Fitting an antibody to a Leptospira leucine-rich repeat protein

A lone tryptophan sits on the strands of this leucine-rich repeat protein from Leptospira, in a site it shares with a phenylalanine and several acidic side chains. The binder is an antibody Fv. All structures and binding effects described here are predicted by computation, and none is measured in a lab.

Target: MKIMNLQKIGTLIFLCFLSQLKAEEKGHYQNLTKALKNPTDVQTLDLSNNKLITLPKEIGQLKELEWLSLSKNQLKTLPKEIETLKKLEELFLDDIPVLKSQEKKIQKLLPKAQIDFIEIKK

Starting design: VH: QVQLVQSGAEVKKPGASVKVSCKAFGYPFIYHTLHWVRQAPGQGLEWVGWIRPYDGITNYAQKFQGRVTMTRDTSISTAYMELSRLRSDDTAVYYCARETSKGITIDIWGQGTMVTVSS VL: DIQMTQSPSSVSASVGDRVTIACRASESDNIPLNWYQQRPGKAPQLLIYATDDLASGVPSRFSGSGSGTDFTLTINSLQPEDFATYYCQQSENRKVTFGGGTKLEIK

This is the structural model for those sequences.
């Protein structure tokens, strides 16, 4: 019987698992609580379809954030602290009619971001 | 290096279809809207449409509605543009290009793909 | 949809000249305007975004200005590498419109 070194096999499986875990957490987050524990690591944050009624002001701590989705939530406003996201390039506010009616106000808070207000039918 | 690499030149007959690919390198593909822009020989730039790779949502210029389909395969960071029912005036270089900021600012362009439609 | 009119369609100039290229939008809106440079046989490159911000690596001899419907690109002290075609661009409702282009040729 060819007995592979069990430590080498275990190490390879563990490194493969870590590689997968790092890829899923490497700058890309889907949970605000986890994002706020590592704010300088957060490049993208997907909070879409989370039944959010409010967005905490702590969003402004994510200084490296380049992409944010808040689509399909129940937000009525955005906190002013969102304006501190100076690196934000894309913001998705799809299917939030209340925020679409505030488009000009929101754009002034984020003057350099491309902001989408797409209403997806059906 | 951040770059967009497109498929090679195509020669087609009128009535055929063409599918051009655009592979992204050096940036997170799904988080940037990708545009297609064409340029007929000796002519200016003409916007064809965009695709959001994150969810596949598209927006096409009215001129191309019904003839263009934009898709992507996020597993290989590649976008596609298919143009059907080709005519001689579809002869152009087709560029893919990455959006970055407000006003649909495009910061990275592919090298272009020449599509020639001749009878 | 916004229509973009560039003028002139071509201009001949010498190295060291000051050149101004105009772009006019059909509608007055608070929409930023971008400029692209395209050298012969090459893909376009971003030159100016947000009306007057230089893209990374763009020399300071380039400047953009404008408001409302009237925008300009100015090249101070033209260099040999500046002989190219220049395009303005705006967007409205997530749709893109380019100007017709201005070809800058060596005299």
């Amino acid at each position: 019987m060819k007995i592979m070194n069990l430590q080498k096999i275990g190490t390879l499986i563990f490194l493969c698992f870590l590689s997968q875990l790092k890829a899923e957490e490497k700058g890309h987050y889907q949970n605000l609580t986890k994002a706020l524990k590592n704010p300088t690591d957060v490049q993208t944050l997907d909070l879409s379809n989370n039944k959010l009624i409010t967005l905490p002001k702590e969003i402004g701590q994510l200084k490296e954030l380049e992409w944010l989705s808040l689509s399909k939530n129940q937000l009525k406003t955005l906190p002013k602290e969102i304006e501190t996201l100076k690196k934000l390039e894309e913001l998705f506010l799809d299917d939030i009619p209340v925020l679409k009616s505030q488009e000009k106000k929101i754009q002034k808070l984020l003057p350099k971001a491309q902001i989408d207000f797409i209403e997806i039918k059906k | 290096q951040v770059q967009l690499v497109q498929s090679g030149a195509e020669v087609k007959k009128p009535g055929a279809s063409v599918k051009v690919s655009c592979k992204a390198f050096g940036y997170p593909f799904i988080y940037h809207t990708l545009h297609w822009v064409r340029q007929a020989p000796g002519q200016g730039l003409e916007w064809v449409g965009w695709i959001r790779p994150y969810d596949g949502i598209t927006n096409y210029a009215q001129k191309f509605q019904g003839r263009v389909t934009m898709t992507r395969d996020t597993s290989i960071s590649t976008a596609y543009m298919e143009l059907s029912r080709l005519r001689s005036d579809d002869t152009a270089v087709y560029y893919c290009a990455r959006e970055t900021s407000k006003g649909i600012t495009i910061d990275i362009w592919g090298q272009g793909t020449m599509v020639t439609v001749s009878s | 949809d916004i229509q973009m009119t560039q003028s002139p369609s071509s201009v001949s100039a010498s190295v060291g000249d000051r050149v101004t290229i105009a772009c006019r939008a059909s509608e007055s809106d608070n929409i930023p305007l971008n400029w692209y440079q395209q050298r012969p046989g090459k893909a376009p490159q971003l030159l100016i975004y947000a009306t007057d911000d230089l893209a990374s690596g763009v020399p300071s001899r380039f400047s953009g200005s404008g408001s409302g419907t009237d925008f300009t690109l100015t090249i101070n002290s033209l260099q040999p590498e500046d002989f190219a075609t220049y395009y303005c661009q705006q967007s409205e409702n997530r749709k893109v419109t380019f100007g017709g282009g201005t070809k800058l040729e060596i005299k």

Antibody residues are marked HC (heavy chain) or LC (light chain), and unmarked residues are the target's. Numbering is sequential along each chain.

Round 1 tries HC Glu99Gln/Ser101Arg in the third heavy-chain loop. The glutamate lies near the like-charged Glu90, and the serine grazes Glu89, Lys112 and Gln114. Predicted affinity is higher, and both swaps stay. The new residues make only light contact, but HC Thr33 gains a backbone hydrogen bond to Glu90. Relief of charge repulsion is a plausible reason.

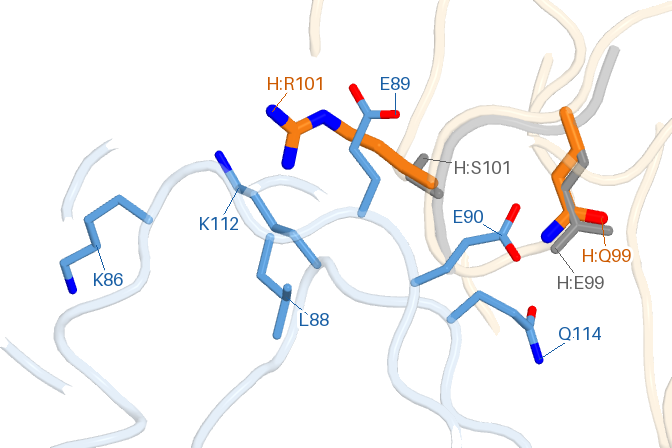
HC Glu99Gln/Ser101Arg near Glu89, Glu90 and Gln114, with old side chains gray, new ones orange and target residues blue. Throughout, dashed lines are the polar contacts of just the one model drawn; the discussion ignores those that don't recur across predictions.

Round 2 combines HC Pro28Asn/Tyr54Lys/Gln99Arg with LC Arg94Trp. The proline rests on His28, the tyrosine on Asp46, Trp67 and Phe92; the glutamine brushes Glu90, and the arginine pairs with Asp116. Computed binding goes down sharply, and no reliable pose emerges. Losing the tyrosine's aromatic packing may contribute.

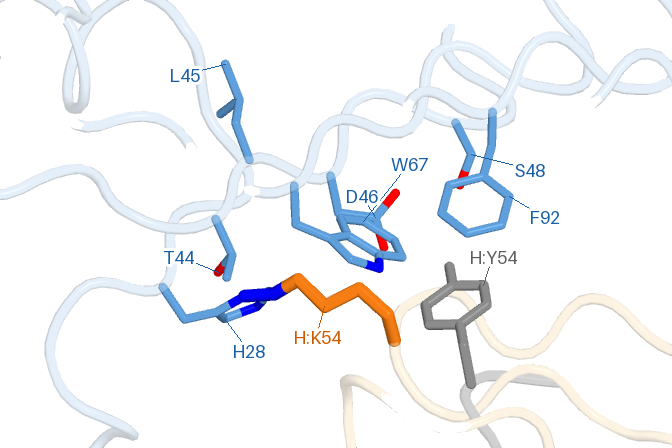
HC Tyr54Lys beside Asp46, Trp67 and Phe92.

In round 3, HC Gly103His/Ile104Arg replaces two residues that skim Gln114. The pair is predicted to be beneficial and is kept. In a shifted pose, the histidine makes a backbone hydrogen bond to Glu89, while the arginine forms a salt bridge with Glu89 and hydrogen-bonds to the backbones of Glu89 and Lys112. A positive charge probably suits this acidic patch.

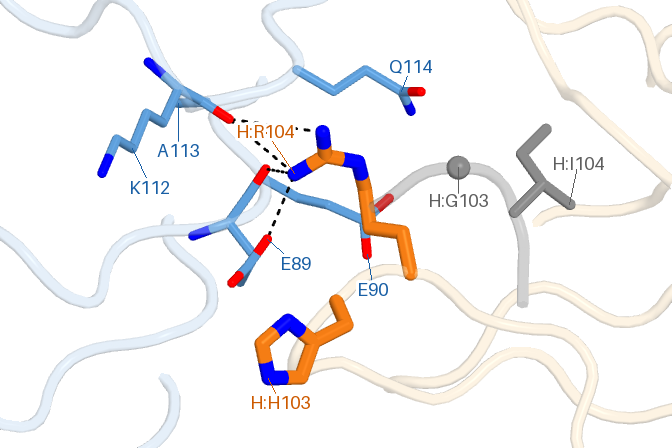
HC Gly103His/Ile104Arg with Glu89, Glu90, Lys112 and Gln114.

Round 4 makes HC Arg52Tyr/Tyr54Leu/Lys102Thr and LC Arg94Tyr. Both arginines pair with Asp116, HC Arg52 also with Asp94, and the lysine with Glu66; the tyrosine contacts Trp67, Ser69 and Phe92. Predicted affinity is far lower. No pose can be trusted, but giving up salt bridges and aromatic packing together is a likely cause.

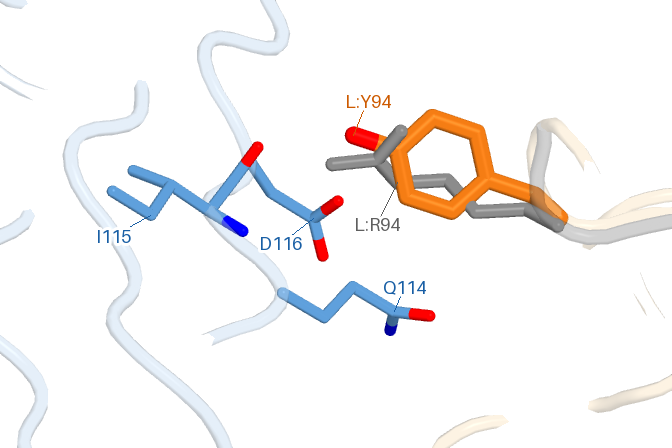
LC Arg94Tyr near Gln114, Ile115 and Asp116.

Round 5 brings HC Ile57Val/Lys102Gly/His103Tyr and LC Asp29Ile. The old HC residues touch Ile120, Glu66 and Glu89, respectively, and the aspartate has no stable partner. The set is predicted to be about neutral, so the running best stands. The antibody shifts: valine meets Ile118, glycine bonds backbone to backbone with Lys112, and tyrosine lies against Pro111 and Lys112. These gains may just offset losses such as the Glu66 salt bridge.

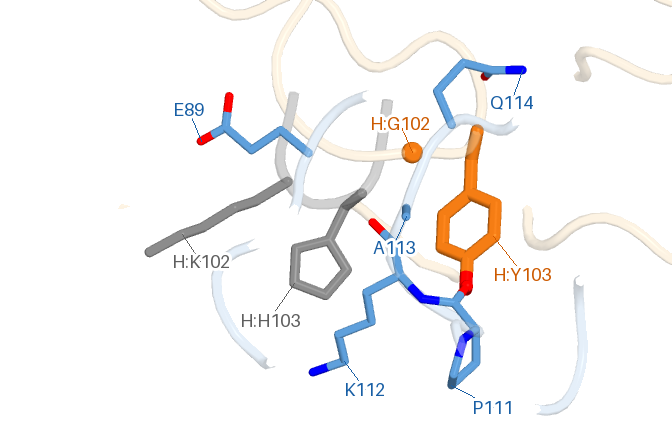
HC Lys102Gly/His103Tyr alongside Pro111, Lys112 and Gln114.

Round 6 tests HC Ile30Lys/Pro53Ile/Lys102Gly with LC Asn93Asp. Of the old residues, only the lysine holds the target steadily, at Glu66. This design is expected to be a stronger binder and becomes the running best. As the pose moves, the glycine's backbone bonds to that of Lys112, and hydrogen bonds link HC Tyr54 to Asp46, HC Gln99 to Glu90 and HC His103 to Gln114. HC Arg104 now pairs with Asp116. Glycine may help the loop settle, but it also appeared in neutral round 5, and the other swaps could matter despite making no lasting contact.

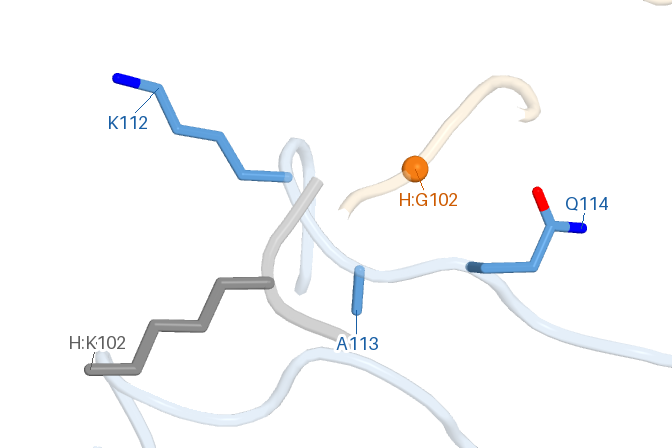
HC Lys102Gly next to Lys112, Ala113 and Gln114.

Round 7 introduces HC Tyr31Asn/Arg101Asn/Gly102Ile and LC Asp29Ile. The tyrosine nestles against His28, Thr44 and Trp67, the arginine grazes Glu89, the glycine bonds to Lys112, and the aspartate is unengaged. Computed binding drops steeply, leaving no dependable pose. Lost ring packing or a stiffer loop could be responsible.

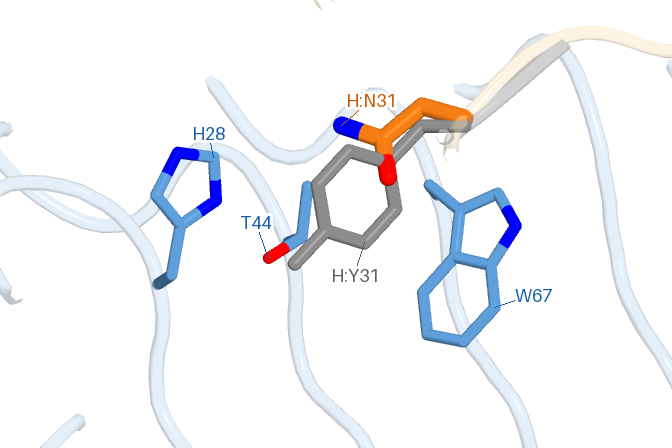
HC Tyr31Asn with His28, Thr44 and Trp67.

Round 8 is HC Ile53Pro/Thr100Leu/Gly102Lys/Arg104Phe. The isoleucine has no regular partner, the threonine brushes Glu89, the glycine holds Lys112, and the arginine engages Gln114 and Asp116. The combination is predicted to be strongly deleterious. In the altered pose, lysine leans on Glu89 and phenylalanine keeps the Gln114 contacts. The cost probably lies in losing the Asp116 salt bridge and the links from HC Gly102 and LC Asp53 to Lys112.

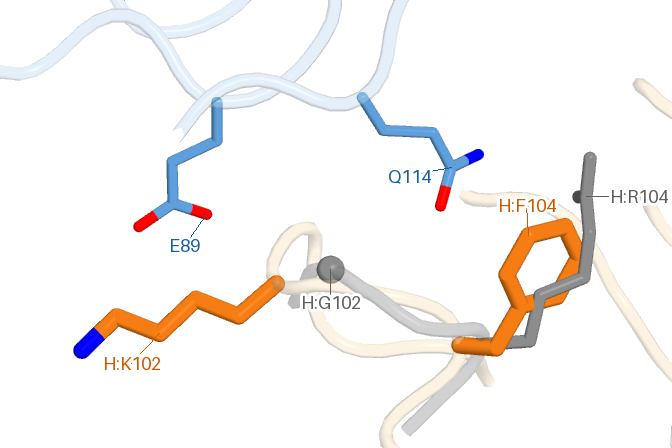
HC Gly102Lys/Arg104Phe near Glu89 and Gln114.

In round 9, HC Tyr31Arg/Thr33Asp/Gln99Asp/Arg104Lys changes the tyrosine on Trp67, the threonine and glutamine bonded to Glu90, and the arginine on Asp116. A much weaker binder is expected. With no convincing pose to inspect, one suspects repulsion between the new aspartates and Glu90, along with the missing ring.

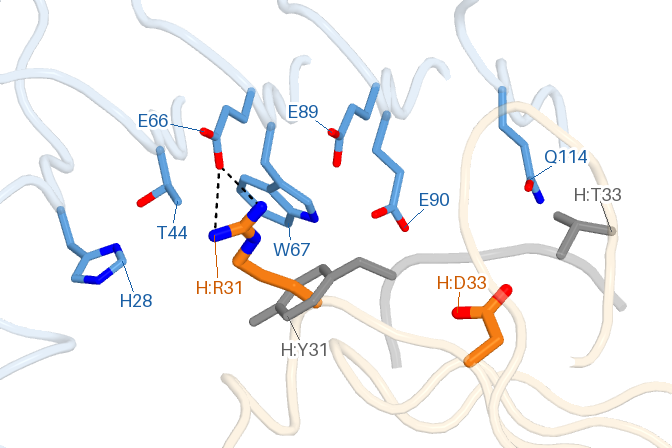
HC Tyr31Arg/Thr33Asp among His28, Trp67, Glu89 and Glu90.

Round 10 applies HC His32Gln/Arg101Gln/Gly102Arg/Arg104Ser. The first two residues lightly touch Glu89, while the others hold Lys112 and Asp116, respectively. Predicted affinity is lower. HC Gln32 hydrogen-bonds to Glu89, and HC Arg102 reaches Gln107 while keeping the backbone bond to Lys112, but the serine only skims Gln114. Losing the salt bridges of HC Arg104 and LC Asp53 seems to outweigh the additions.

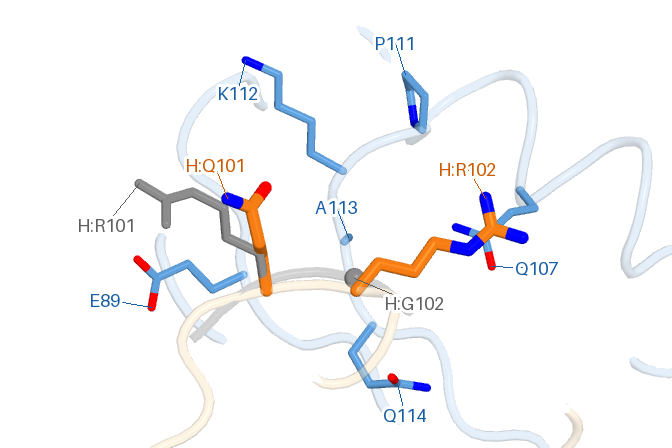
HC Arg101Gln/Gly102Arg beside Gln107, Lys112 and Gln114.

Round 11 tries HC Trp50Val/Gln99Arg/His103Tyr/Arg104Tyr. The tryptophan grazes Ile118, the glutamine bonds to Glu90, and the histidine and arginine bond to Gln114, the latter also pairing with Asp116. Computed binding goes down. HC Arg99 gains a salt bridge to Glu90, and both tyrosines retain backbone bonds to Gln114, so the lost pairing with Asp116 is again a suspect.

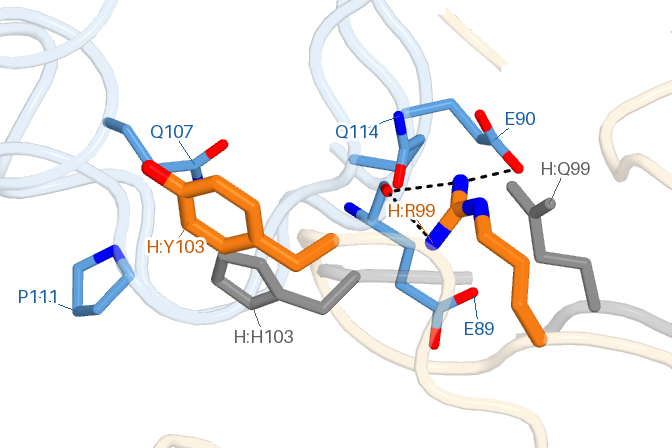
HC Gln99Arg/His103Tyr with Glu90, Gln107 and Gln114.

Round 12, HC Tyr31Thr/Gly102Thr, replaces the ring against His28, Thr44 and Trp67 and the glycine on Lys112. The result is expected to be a far weaker binder. The antibody moves, with HC Thr31 keeping Thr44 and Trp67 but not His28, and HC Thr102 resting on Glu89. Hydrogen bonds to Asp46, Glu90, Lys112 and Gln114 disappear, suggesting that the shift disturbs much of the interface.

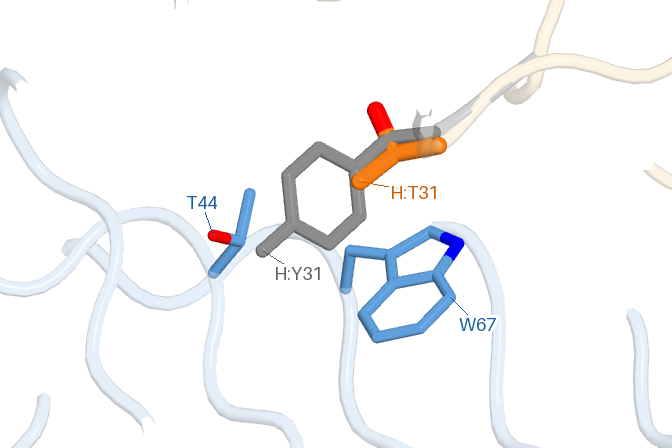
HC Tyr31Thr next to Thr44 and Trp67.

Round 13 makes HC Thr33Ile/Arg52Trp/Tyr54Leu/Arg101Gln. The threonine bonds to Glu90, HC Arg52 bridges Asp94 and Asp116, the tyrosine covers Trp67 and Phe92, and HC Arg101 brushes Glu89. Predicted affinity is much lower, and the pose is uncertain. As in round 4, disrupting the second heavy-chain loop's arginine and tyrosine may be to blame.

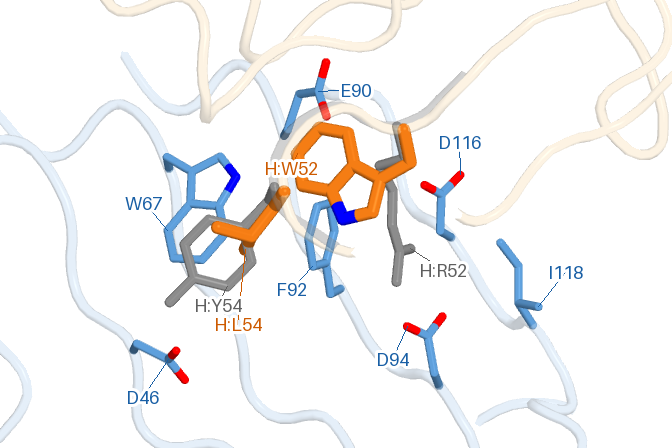
HC Arg52Trp/Tyr54Leu near Trp67, Phe92, Asp94 and Asp116.

Round 14 pairs HC Gln99Tyr with LC Arg94Phe. The glutamine bonds to Glu90, and the arginine by now only grazes Ile118. Computed binding falls a long way, with no credible pose. These modest contacts do not explain so large a loss.

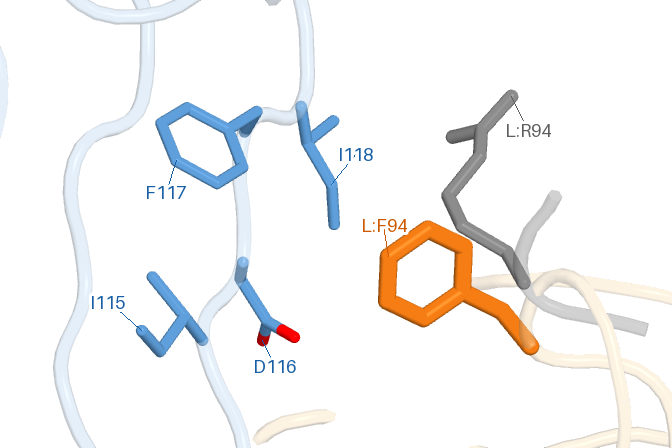
LC Arg94Phe alongside Asp116 and Ile118.

Round 15 combines HC Trp50Tyr/Gln99Arg/Arg104Glu with LC Arg94Asp. The tryptophan and LC Arg94 skim Ile118, the glutamine holds Glu90, and HC Arg104 pairs with Asp116. The swaps are predicted to be deleterious. HC Arg99 forms salt bridges with Glu90 and Asp116, but both new acids lie close to Asp116 and probably repel it.

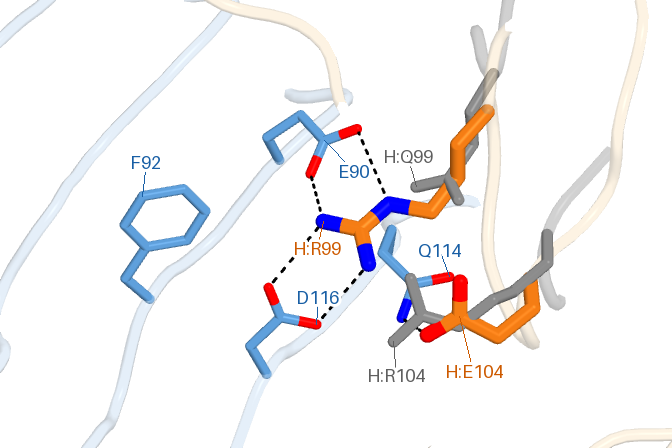
HC Gln99Arg/Arg104Glu with Glu90, Gln114 and Asp116.

The overall best is the round 6 design, with far higher predicted affinity than the start. It carries HC Ile30Lys/Pro53Ile/Glu99Gln/Ser101Arg/Lys102Gly/Gly103His/Ile104Arg and LC Asn93Asp.

Final design: VH: QVQLVQSGAEVKKPGASVKVSCKAFGYPFKYHTLHWVRQAPGQGLEWVGWIRIYDGITNYAQKFQGRVTMTRDTSISTAYMELSRLRSDDTAVYYCARQTRGHRTIDIWGQGTMVTVSS VL: DIQMTQSPSSVSASVGDRVTIACRASESDNIPLNWYQQRPGKAPQLLIYATDDLASGVPSRFSGSGSGTDFTLTINSLQPEDFATYYCQQSEDRKVTFGGGTKLEIK

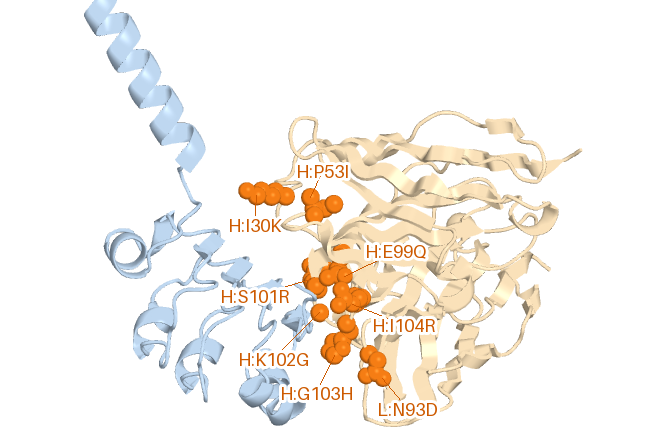
The final complex, with the target pale blue, the binder pale orange and side chains that differ from the start as orange spheres.

Since swaps always came in groups, preferences at single positions are inferences. The predictions favor aromatic rings around Trp67 and Phe92, supplied by HC Tyr31 and HC Tyr54, and positive charge facing Asp94 and Asp116, supplied by HC Arg52 and HC Arg104. They also favor a neutral hydrogen-bonding side chain, HC Gln99, at Glu90. Along Lys112 and Gln114 they favor backbone bonds from a loop containing the flexible HC Gly102, with acidic LC Asp53 pairing with Lys112. They argue against placing acids beside Glu90 or Asp116, removing those tyrosine rings, or trading the HC Arg104 salt bridge for extra contacts elsewhere.